Substitutions in a nanobody designed against a Halopelagius DUF7344 protein

Our target is a DUF7344 domain-containing protein from Halopelagius, possibly just one domain of it: MAVPTQRITEELISPADLTEDEYYRLLSDERRRIVLQTLTDLELPLSVSELAREVAERETESDAGASVPEIRSVETDLHHVHLPLLDDHGIVEYDWQANHIRRS

We start from this nanobody, numbered sequentially along the chain rather than by an antibody scheme: QVQLVQSGGGLVQAGGSLRLSCAASVRDFDYHFFGWYRQAPGKQRELVADITLRGRTRYADSGKGRFTISRDNAKNTVYLQMNRLKPEDTAVYYCHAVPDGSNPEYAWGQGTQVTVSS

Folding the sequences together gives this model.
């Protein structure tokens, strides 16, 4: 199931100053689209672990077969790539020392 | 494949400064996150500083206010400026790169020794 790109954009990106190239790059990665939709659907703040679990569950629904080891892979990607990138663009506030995600 | 070649480092007296460099052999340098880690004898490797695609920086408490990470996208190079060095900063320092995307292939530099004499 494809994540609705237009809805994510309208709900999350309004406080972020993105160039058009930055906007399309943010949406280019399938996992990151699921992360953004999950952040739209859930109330913040969230822990990184809670977000990773929810993302992994949604990936299972779209691809079938996600397992527990994949949750840790999701956590690793969130920590190193997706959350720093979203924080960098002002979409969330990522507290990397406390592993919490807040509304920016 | 990303290759990270480090330079700089060496022996310095307490209170001194060093600048570490990390030249990255990549086509998409602008789309990589970079960091510096260090490992002292008998300790685990720890983050010192990292820098995002847009140049936003994060610093571990141990070097905050003394260390500065920067990137020069035109030269495909990342730097760590270390000021007011202390003997506790003695370690092997490693450059680290992470490309944008899911399930990234991480890359590490070869390491450079920094020794701060008291």
């Amino acid at each position: 199931m494809a994540v609705p790109t237009q809805r994510i954009t309208e709900e999350l990106i309004s406080p972020a100053d993105l160039t058009e190239d930055e906007y399309y790059r943010l949406l280019s990665d399938e996992r990151r689209r699921i992360v953004l939709q999950t952040l739209t659907d859930l109330e913040l703040p969230l822990s990184v672990s809670e977000l990773a679990r929810e993302v992994a569950e949604r990936e299972t629904e779209s691809d079938a077969g996600a397992s527990v080891p994949e949750i840790r892979s999701v956590e690793t990607d969130l920590h190193h790539v997706h959350l720093p990138l979203l924080d960098d663009h002002g979409i969330v506030e990522y507290d990397w020392q406390a592993n919490h995600i807040r509304r920016s | 494949q990303v290759q990270l070649v480090q330079s700089g480092g060496g022996l310095v007296q307490a209170g001194g400064s060093l600048r570490l460099s990390c030249a990255a052999s990549v086509r998409d340098f602008d789309y990589h996150f970079f960091g510096w880690y260090r490992q002292a004898p008998g300790k685990q490797r720890e983050l010192v500083a990292d820098i995002t695609l847009r140049g936003r920086t994060r610093y571990a408490d141990s070097g905050k206010g003394r260390f500065t990470i920067s990137r020069d996208n035109a030269k495909n190079t990342v730097y760590l400026q270390m000021n007011r060095l202390k003997p506790e900063d003695t370690a092997v320092y490693y450059c680290h790169a992470v490309p944008d995307g899911s399930n990234p292939e991480y890359a590490w530099g070869q390491g450079t020794q920094v020794t701060v004499s008291s």

Every structure and outcome you will see is a model's prediction, plausible but never measured.

We begin with L53N/P104V, and with this pair in place, the binder is predicted to bind much worse. In the starting design, L53 in CDR2 rests against the target's L85, while P104 in CDR3 grazes the target's D77 and V81. The variant has no reliable pose. Losing a hydrophobic contact could be responsible, as could losing proline's rigidity, but we cannot separate the two. We keep the starting design as our working design.

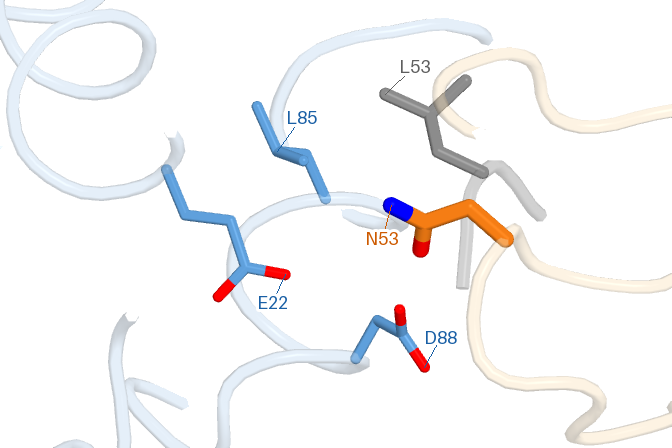
L53N near the target's E22, L85 and D88, with the old side chain gray, the new one orange and target residues blue. Here and below, any dashes link polar atoms that lie close in one sampled model; the description keeps to bonds found in a majority of the models.

Next comes T52N/P99L, which shows a large predicted loss in affinity. T52, in CDR2, hydrogen-bonds to the target's D88 and sits snugly against it; P99, in CDR3, only brushes the target's V81. Again the model cannot place the variant with confidence, so either substitution may be at fault. We drop both.

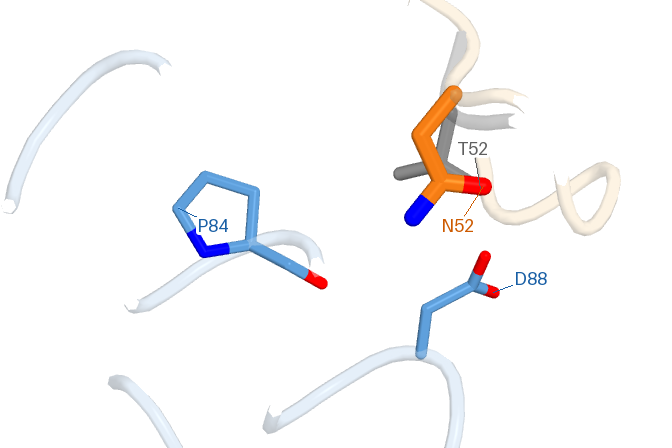
T52N near the target's P84 and D88, with the variant laid onto the earlier design's pose.

R56K, compared with the working design, is predicted to enhance affinity. This CDR2 arginine forms a salt bridge with the target's D87, hydrogen-bonds to its backbone and leans on neighboring D88. Lysine keeps only the salt bridge. A positive charge suits this acidic stretch of helix, though the contacts don't tell us why lysine does better. We carry R56K forward.

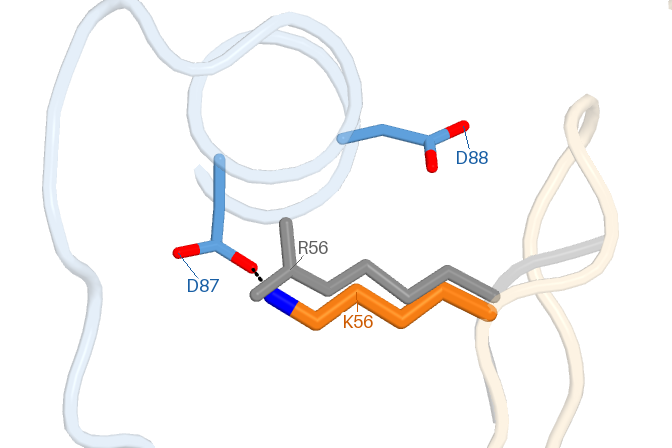
R56K with the target's D87 and D88.

In the following round, Y106Q makes predicted binding stronger. The CDR3 tyrosine lies against the target's T76 and H80, whereas glutamine hardly reaches them. We can infer that the aromatic ring is dispensable, but no new contact accounts for the gain. Y106Q joins the working design.

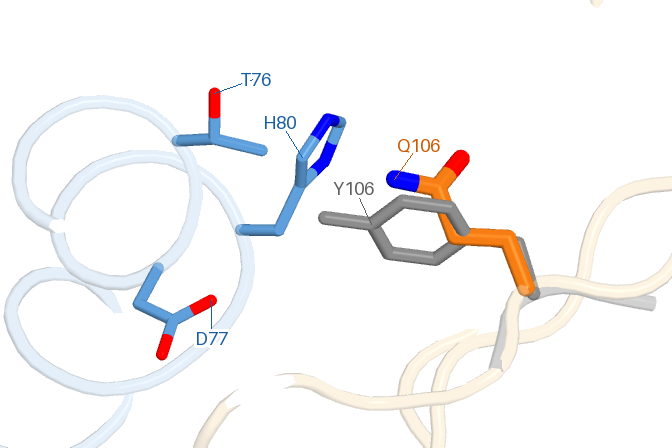
Y106Q with the target's T76, D77 and H80.

With V98L in place, the binder is expected to bind much worse. Valine, in CDR3, contacts the target's H80. Leucine settles against the target's V81 instead, and the binder's P104 loses its packing on that same residue. Perhaps the loop, as it stands, has to shift to accommodate the longer side chain. We stay with valine.

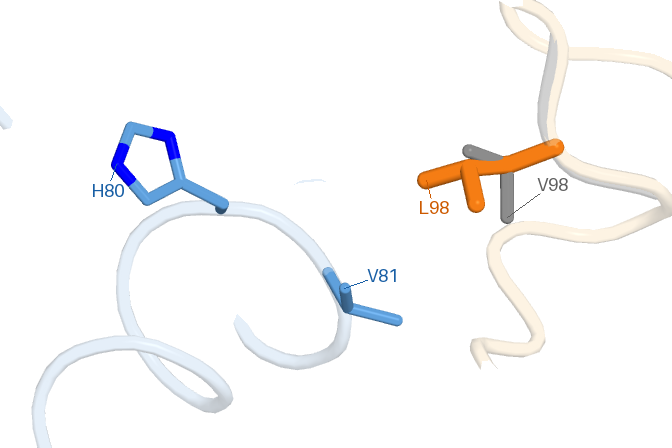
V98L with the target's H80 and V81, the old binder laid onto the new pose.

Variant S102D brings a large loss in computed affinity. This CDR3 serine is well connected: its backbone and side chain hydrogen-bond to the target's D29, and it also bonds to the target's H82 and touches its R31. With aspartate, no dependable pose emerges. A likely reason is that we have replaced a hydrogen-bond donor with a negative charge beside an acidic residue. Serine stays.

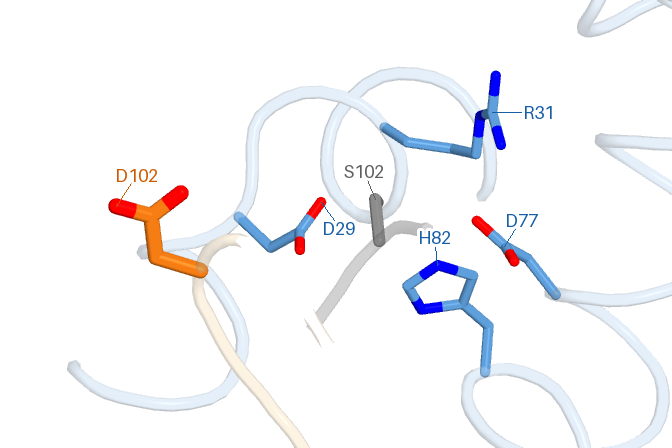
S102D among the target's D29, R31, D77 and H82, with the variant laid onto the earlier design's pose.

At the same position, S102G is predicted to reduce affinity sharply. Glycine holds no consistent contact with the target. Elsewhere, the binder's R54 stops packing against the target's D88, and its P104 against the target's V81. So avoiding a negative charge is not enough: the serine hydroxyl seems to help anchor the loop, and we keep it.

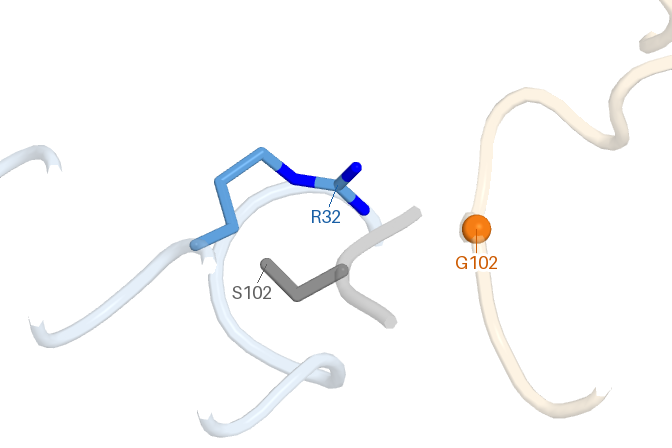
S102G with the target's R32, the old binder laid onto the new pose.

The CDR3 pair G101T/N103D makes modelled binding stronger. Glycine 101 skims the target's D29, R32, V81 and H82, and threonine does the same except for R32. Aspartate 103 keeps asparagine's backbone hydrogen bond to the target's D77 but gives up the bond to its S73. Over in CDR2, L53 gains a backbone hydrogen bond to the target's D88, while R54 loses a bond to that residue's backbone. Nothing here singles out a cause, and both substitutions enter the working design.

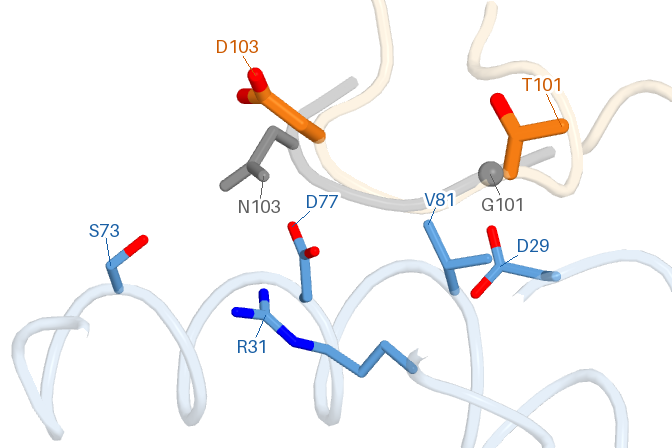
G101T/N103D with the target's D29, R31, S73, D77 and V81.

Turning to CDR1, with Y31P in place the binder is predicted to bind far worse. Tyrosine lies against the target's R25, an aromatic ring being a natural partner for arginine, while proline makes no lasting contact. The binder's Y37 and V98 pick up contacts with the target's H80 and V81, but its L53 leaves the target's L85, and both L53 and R54 lose backbone bonds to the target's D88. The binder appears to shift at CDR2's expense. We keep tyrosine.

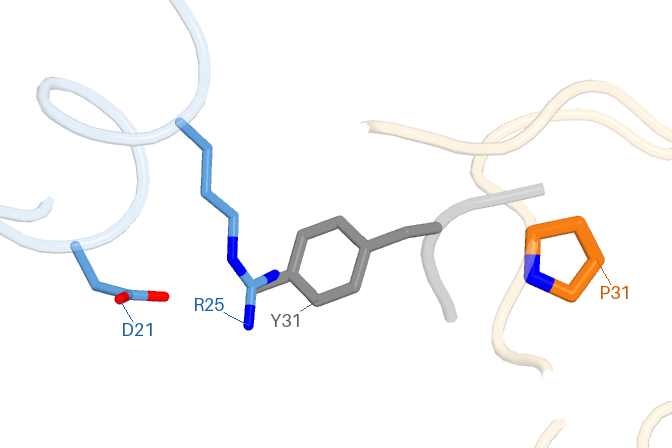
Y31P with the target's D21 and R25.

Variant T52R gives a predicted loss in affinity. Arginine gives up threonine's hydrogen bond to the target's D88, packs along the target's P84, D87 and D88, and forms a salt bridge with D87. The binder's D28 also pairs with the target's R25. But next door, the binder's L53 loses its hold on both L85 and D88 of the target. The extra bulk probably displaces that neighbor, and we retain threonine.

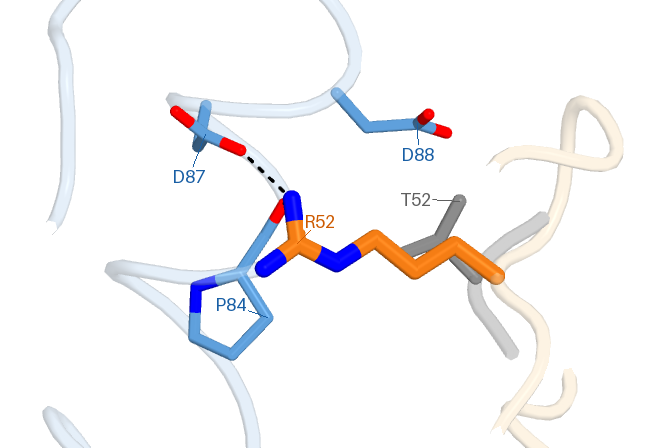
T52R with the target's P84, D87 and D88.

D100S, relative to the working design, is predicted to reduce affinity greatly. This CDR3 aspartate packs and forms a salt bridge with the target's R25, while its backbone hydrogen-bonds to the target's R32. Serine keeps the backbone bond and touches the target's L85, but loses R25. The binder's R54 also loses a hydrogen bond to the target's H89. This basic patch seems to call for a negative charge, so aspartate remains.

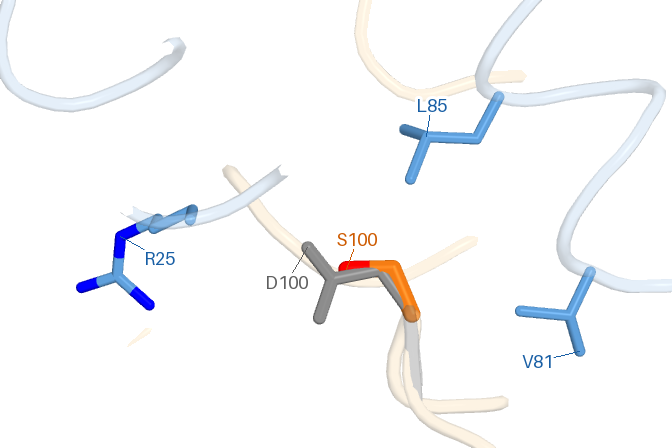
D100S with the target's R25, V81 and L85.

T52F/D100R makes predicted binding far weaker. The model finds no trustworthy pose. Phenylalanine cannot supply threonine's hydrogen bond to the target's D88, and arginine would bring a positive charge toward the target's R25 and R32. Both are reasonable suspects, and we take neither forward.

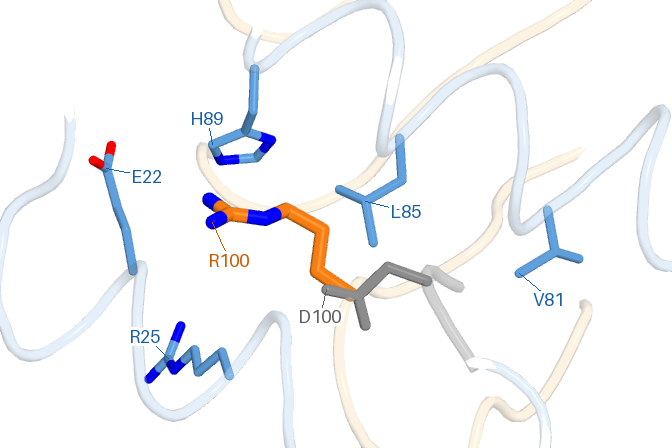
D100R with the target's E22, R25, V81, L85 and H89.

With Y31L/L53Y in place, the binder is expected to bind much worse. Locally, things look reasonable: leucine 31 still contacts the target's R25, and tyrosine 53 still contacts the target's L85, trading a backbone bond to D88 for a hydrogen bond to H89. The binder's K56, H96 and V98 even gain packing. However, its F33 leaves the target's V81, and its R54 loses hydrogen bonds to the target's D17 and D88. That rearrangement may be the cost, though we cannot assign it to either substitution. The working design is unchanged.

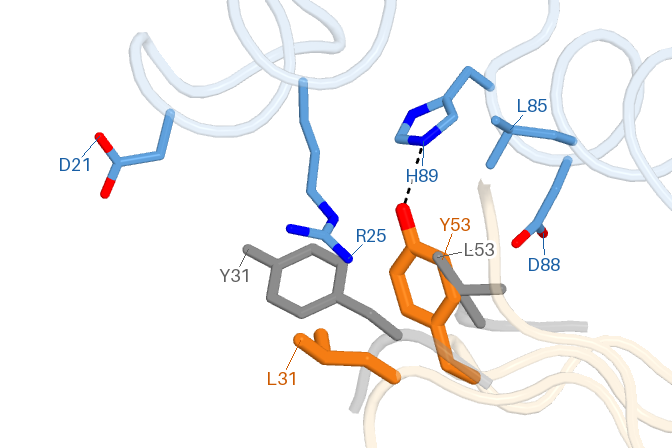
Y31L/L53Y with the target's D21, R25, L85, D88 and H89.

Now V98L returns, and this time the variant shows a predicted gain in affinity. In the current working design, valine only grazes the target's V81. Leucine reaches both H80 and V81 on that helix, and the binder's D28 gains a salt bridge with the target's R25. The only sequence difference from the earlier attempt is G101T/N103D, which suggests that the surrounding loop decides whether leucine fits. We carry V98L forward.

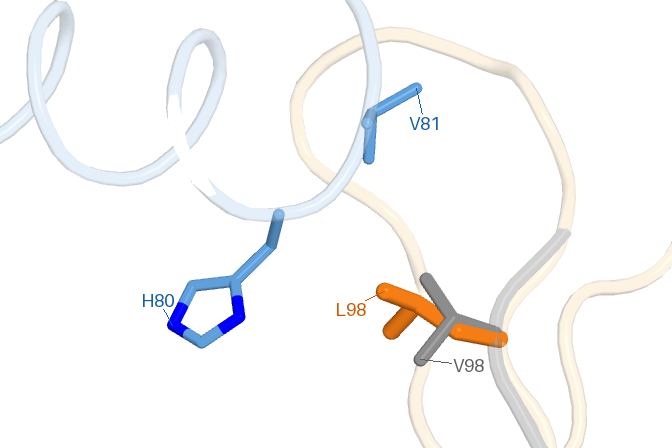
V98L with the target's H80 and V81.

L98T is predicted to reduce affinity relative to this new working design. Threonine is shorter and more polar, and it retains only a glancing contact with the target's V81, with none to H80. In this version of the loop, leucine's hydrophobic reach appears to matter, so we keep it.

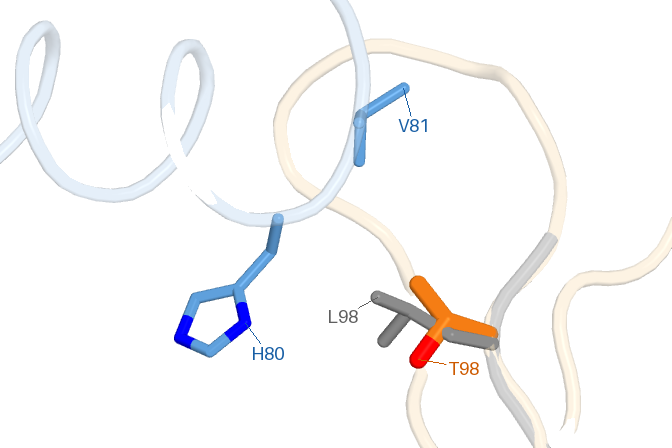
L98T with the target's H80 and V81.

Y31R/T101G makes computed binding much weaker. Where tyrosine rested on the target's R25, we now have two positive charges close together. Glycine 101 grazes the same residues as threonine. The binder's K56 and D100 gain contacts with the target's D88 and R32, respectively, but its D28 loses the salt bridge to R25, and its L53 lets go of the target's L85 and D88. Repulsion is a plausible contributor, although the glycine may matter too. We discard both.

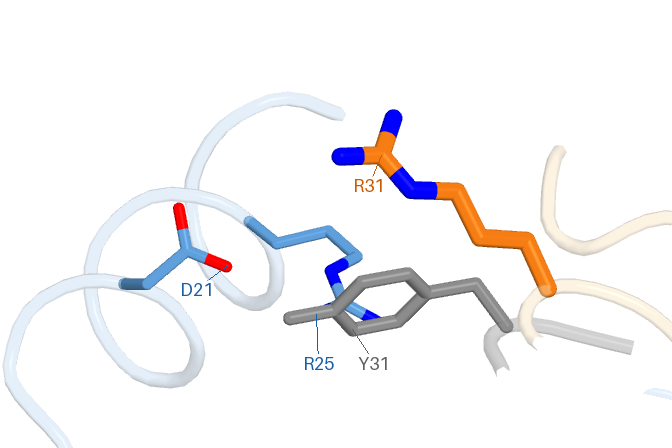
Y31R with the target's D21 and R25.

With T101S in place, the binder is predicted to bind worse. Like threonine, serine lightly touches the target's D29, V81 and H82, and it also brushes the target's R32 and D77. In CDR1, Y31 gains a hydrogen bond to the target's D21, while D28 loses its salt bridge to the target's R25. Threonine's branched side chain may help shape the loop, but these light contacts don't settle the matter. Threonine stays.

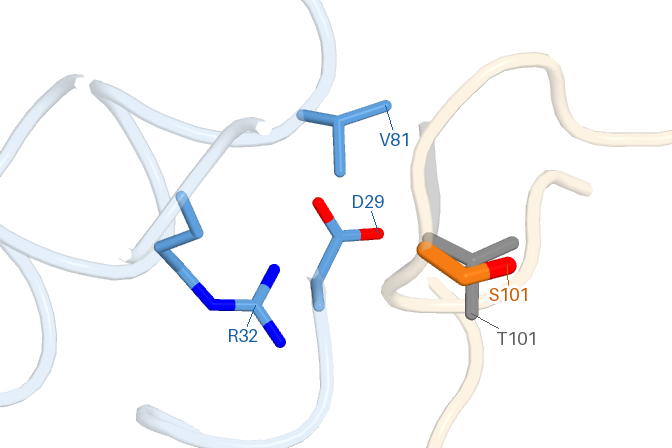
T101S with the target's D29, R32 and V81.

Variant S102D, tried on the present working design, gives a large predicted loss in affinity. This time we have a pose to inspect. Aspartate keeps the backbone bond to the target's D29, but loses serine's side-chain bonds to the target's D29 and H82 and presses its negative charge against D29. The binder's D100 gains packing on the target's L85, while its D103 and P104 lose their contacts with the target's D77 and V81. This supports our earlier suspicion of repulsion, and we keep serine.

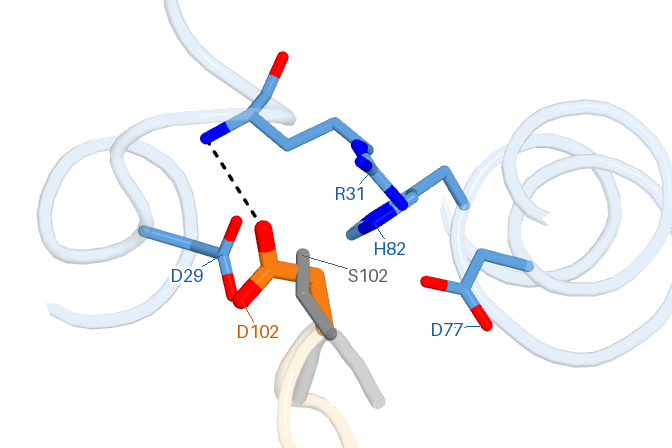
S102D with the target's D29, R31, D77 and H82.

T101D, compared with the working design, is predicted to reduce affinity severely. Threonine sits lightly against the target's D29, V81 and H82, and with aspartate the model cannot settle on a pose. The acidic D29 may again be unwelcoming, though without a pose that remains a guess. We leave threonine in place.

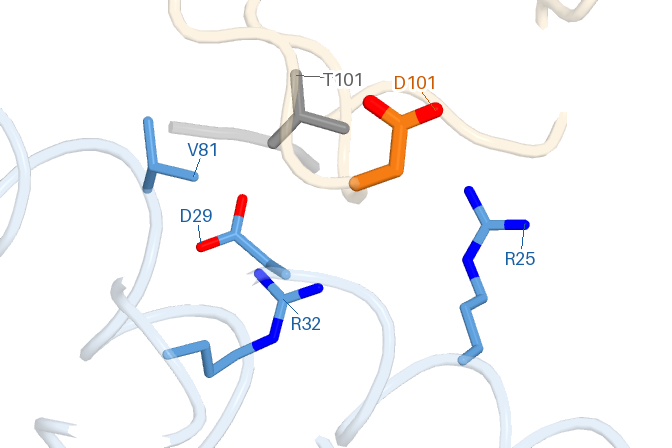
T101D with the target's R25, D29, R32 and V81.

That leaves R56K/V98L/G101T/N103D/Y106Q as our best design, with a confidently modelled interface and far better predicted binding than the start. Here is its sequence: QVQLVQSGGGLVQAGGSLRLSCAASVRDFDYHFFGWYRQAPGKQRELVADITLRGKTRYADSGKGRFTISRDNAKNTVYLQMNRLKPEDTAVYYCHALPDTSDPEQAWGQGTQVTVSS

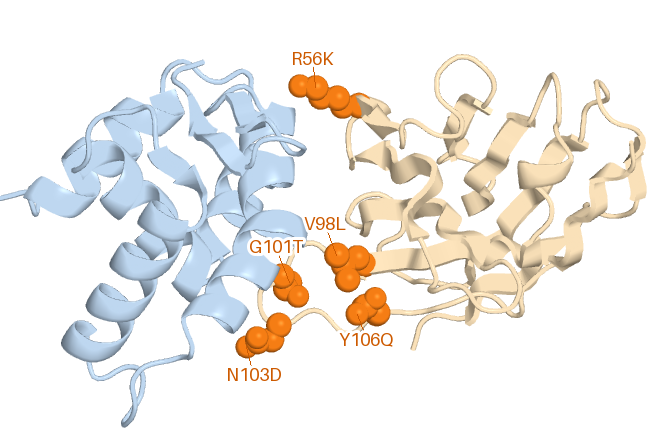
The whole final complex, with the target pale blue, the binder pale orange and side chains that differ from the start as orange spheres.

So what does this target want? Along its helical H80, V81, P84 and L85, the predictions favor nonpolar side chains, supplied by the binder's F33, L53, L98 and P104, with leucine at 98 helping only once G101T/N103D is present. At the target's D87 and D88, they favor lysine at binder position 56 and a small hydrogen-bonding threonine at 52. The binder's R54 links the target's D17, E22, D88 and H89, and framework L47 joins R58 against the target's W96, although those binder positions were never varied.

Around the target's R25, the predictions favor an acid at binder position 100 and tyrosine at 31, with the binder's D28 adding a salt bridge. Beside the target's D29 and H82, they favor serine at binder position 102 and threonine at 101, and position 106 does better with glutamine than tyrosine. They argue against negative charge at 101 or 102, removing the hydroxyl at 102, bulk at 52 and, less certainly, positive charge facing the target's R25.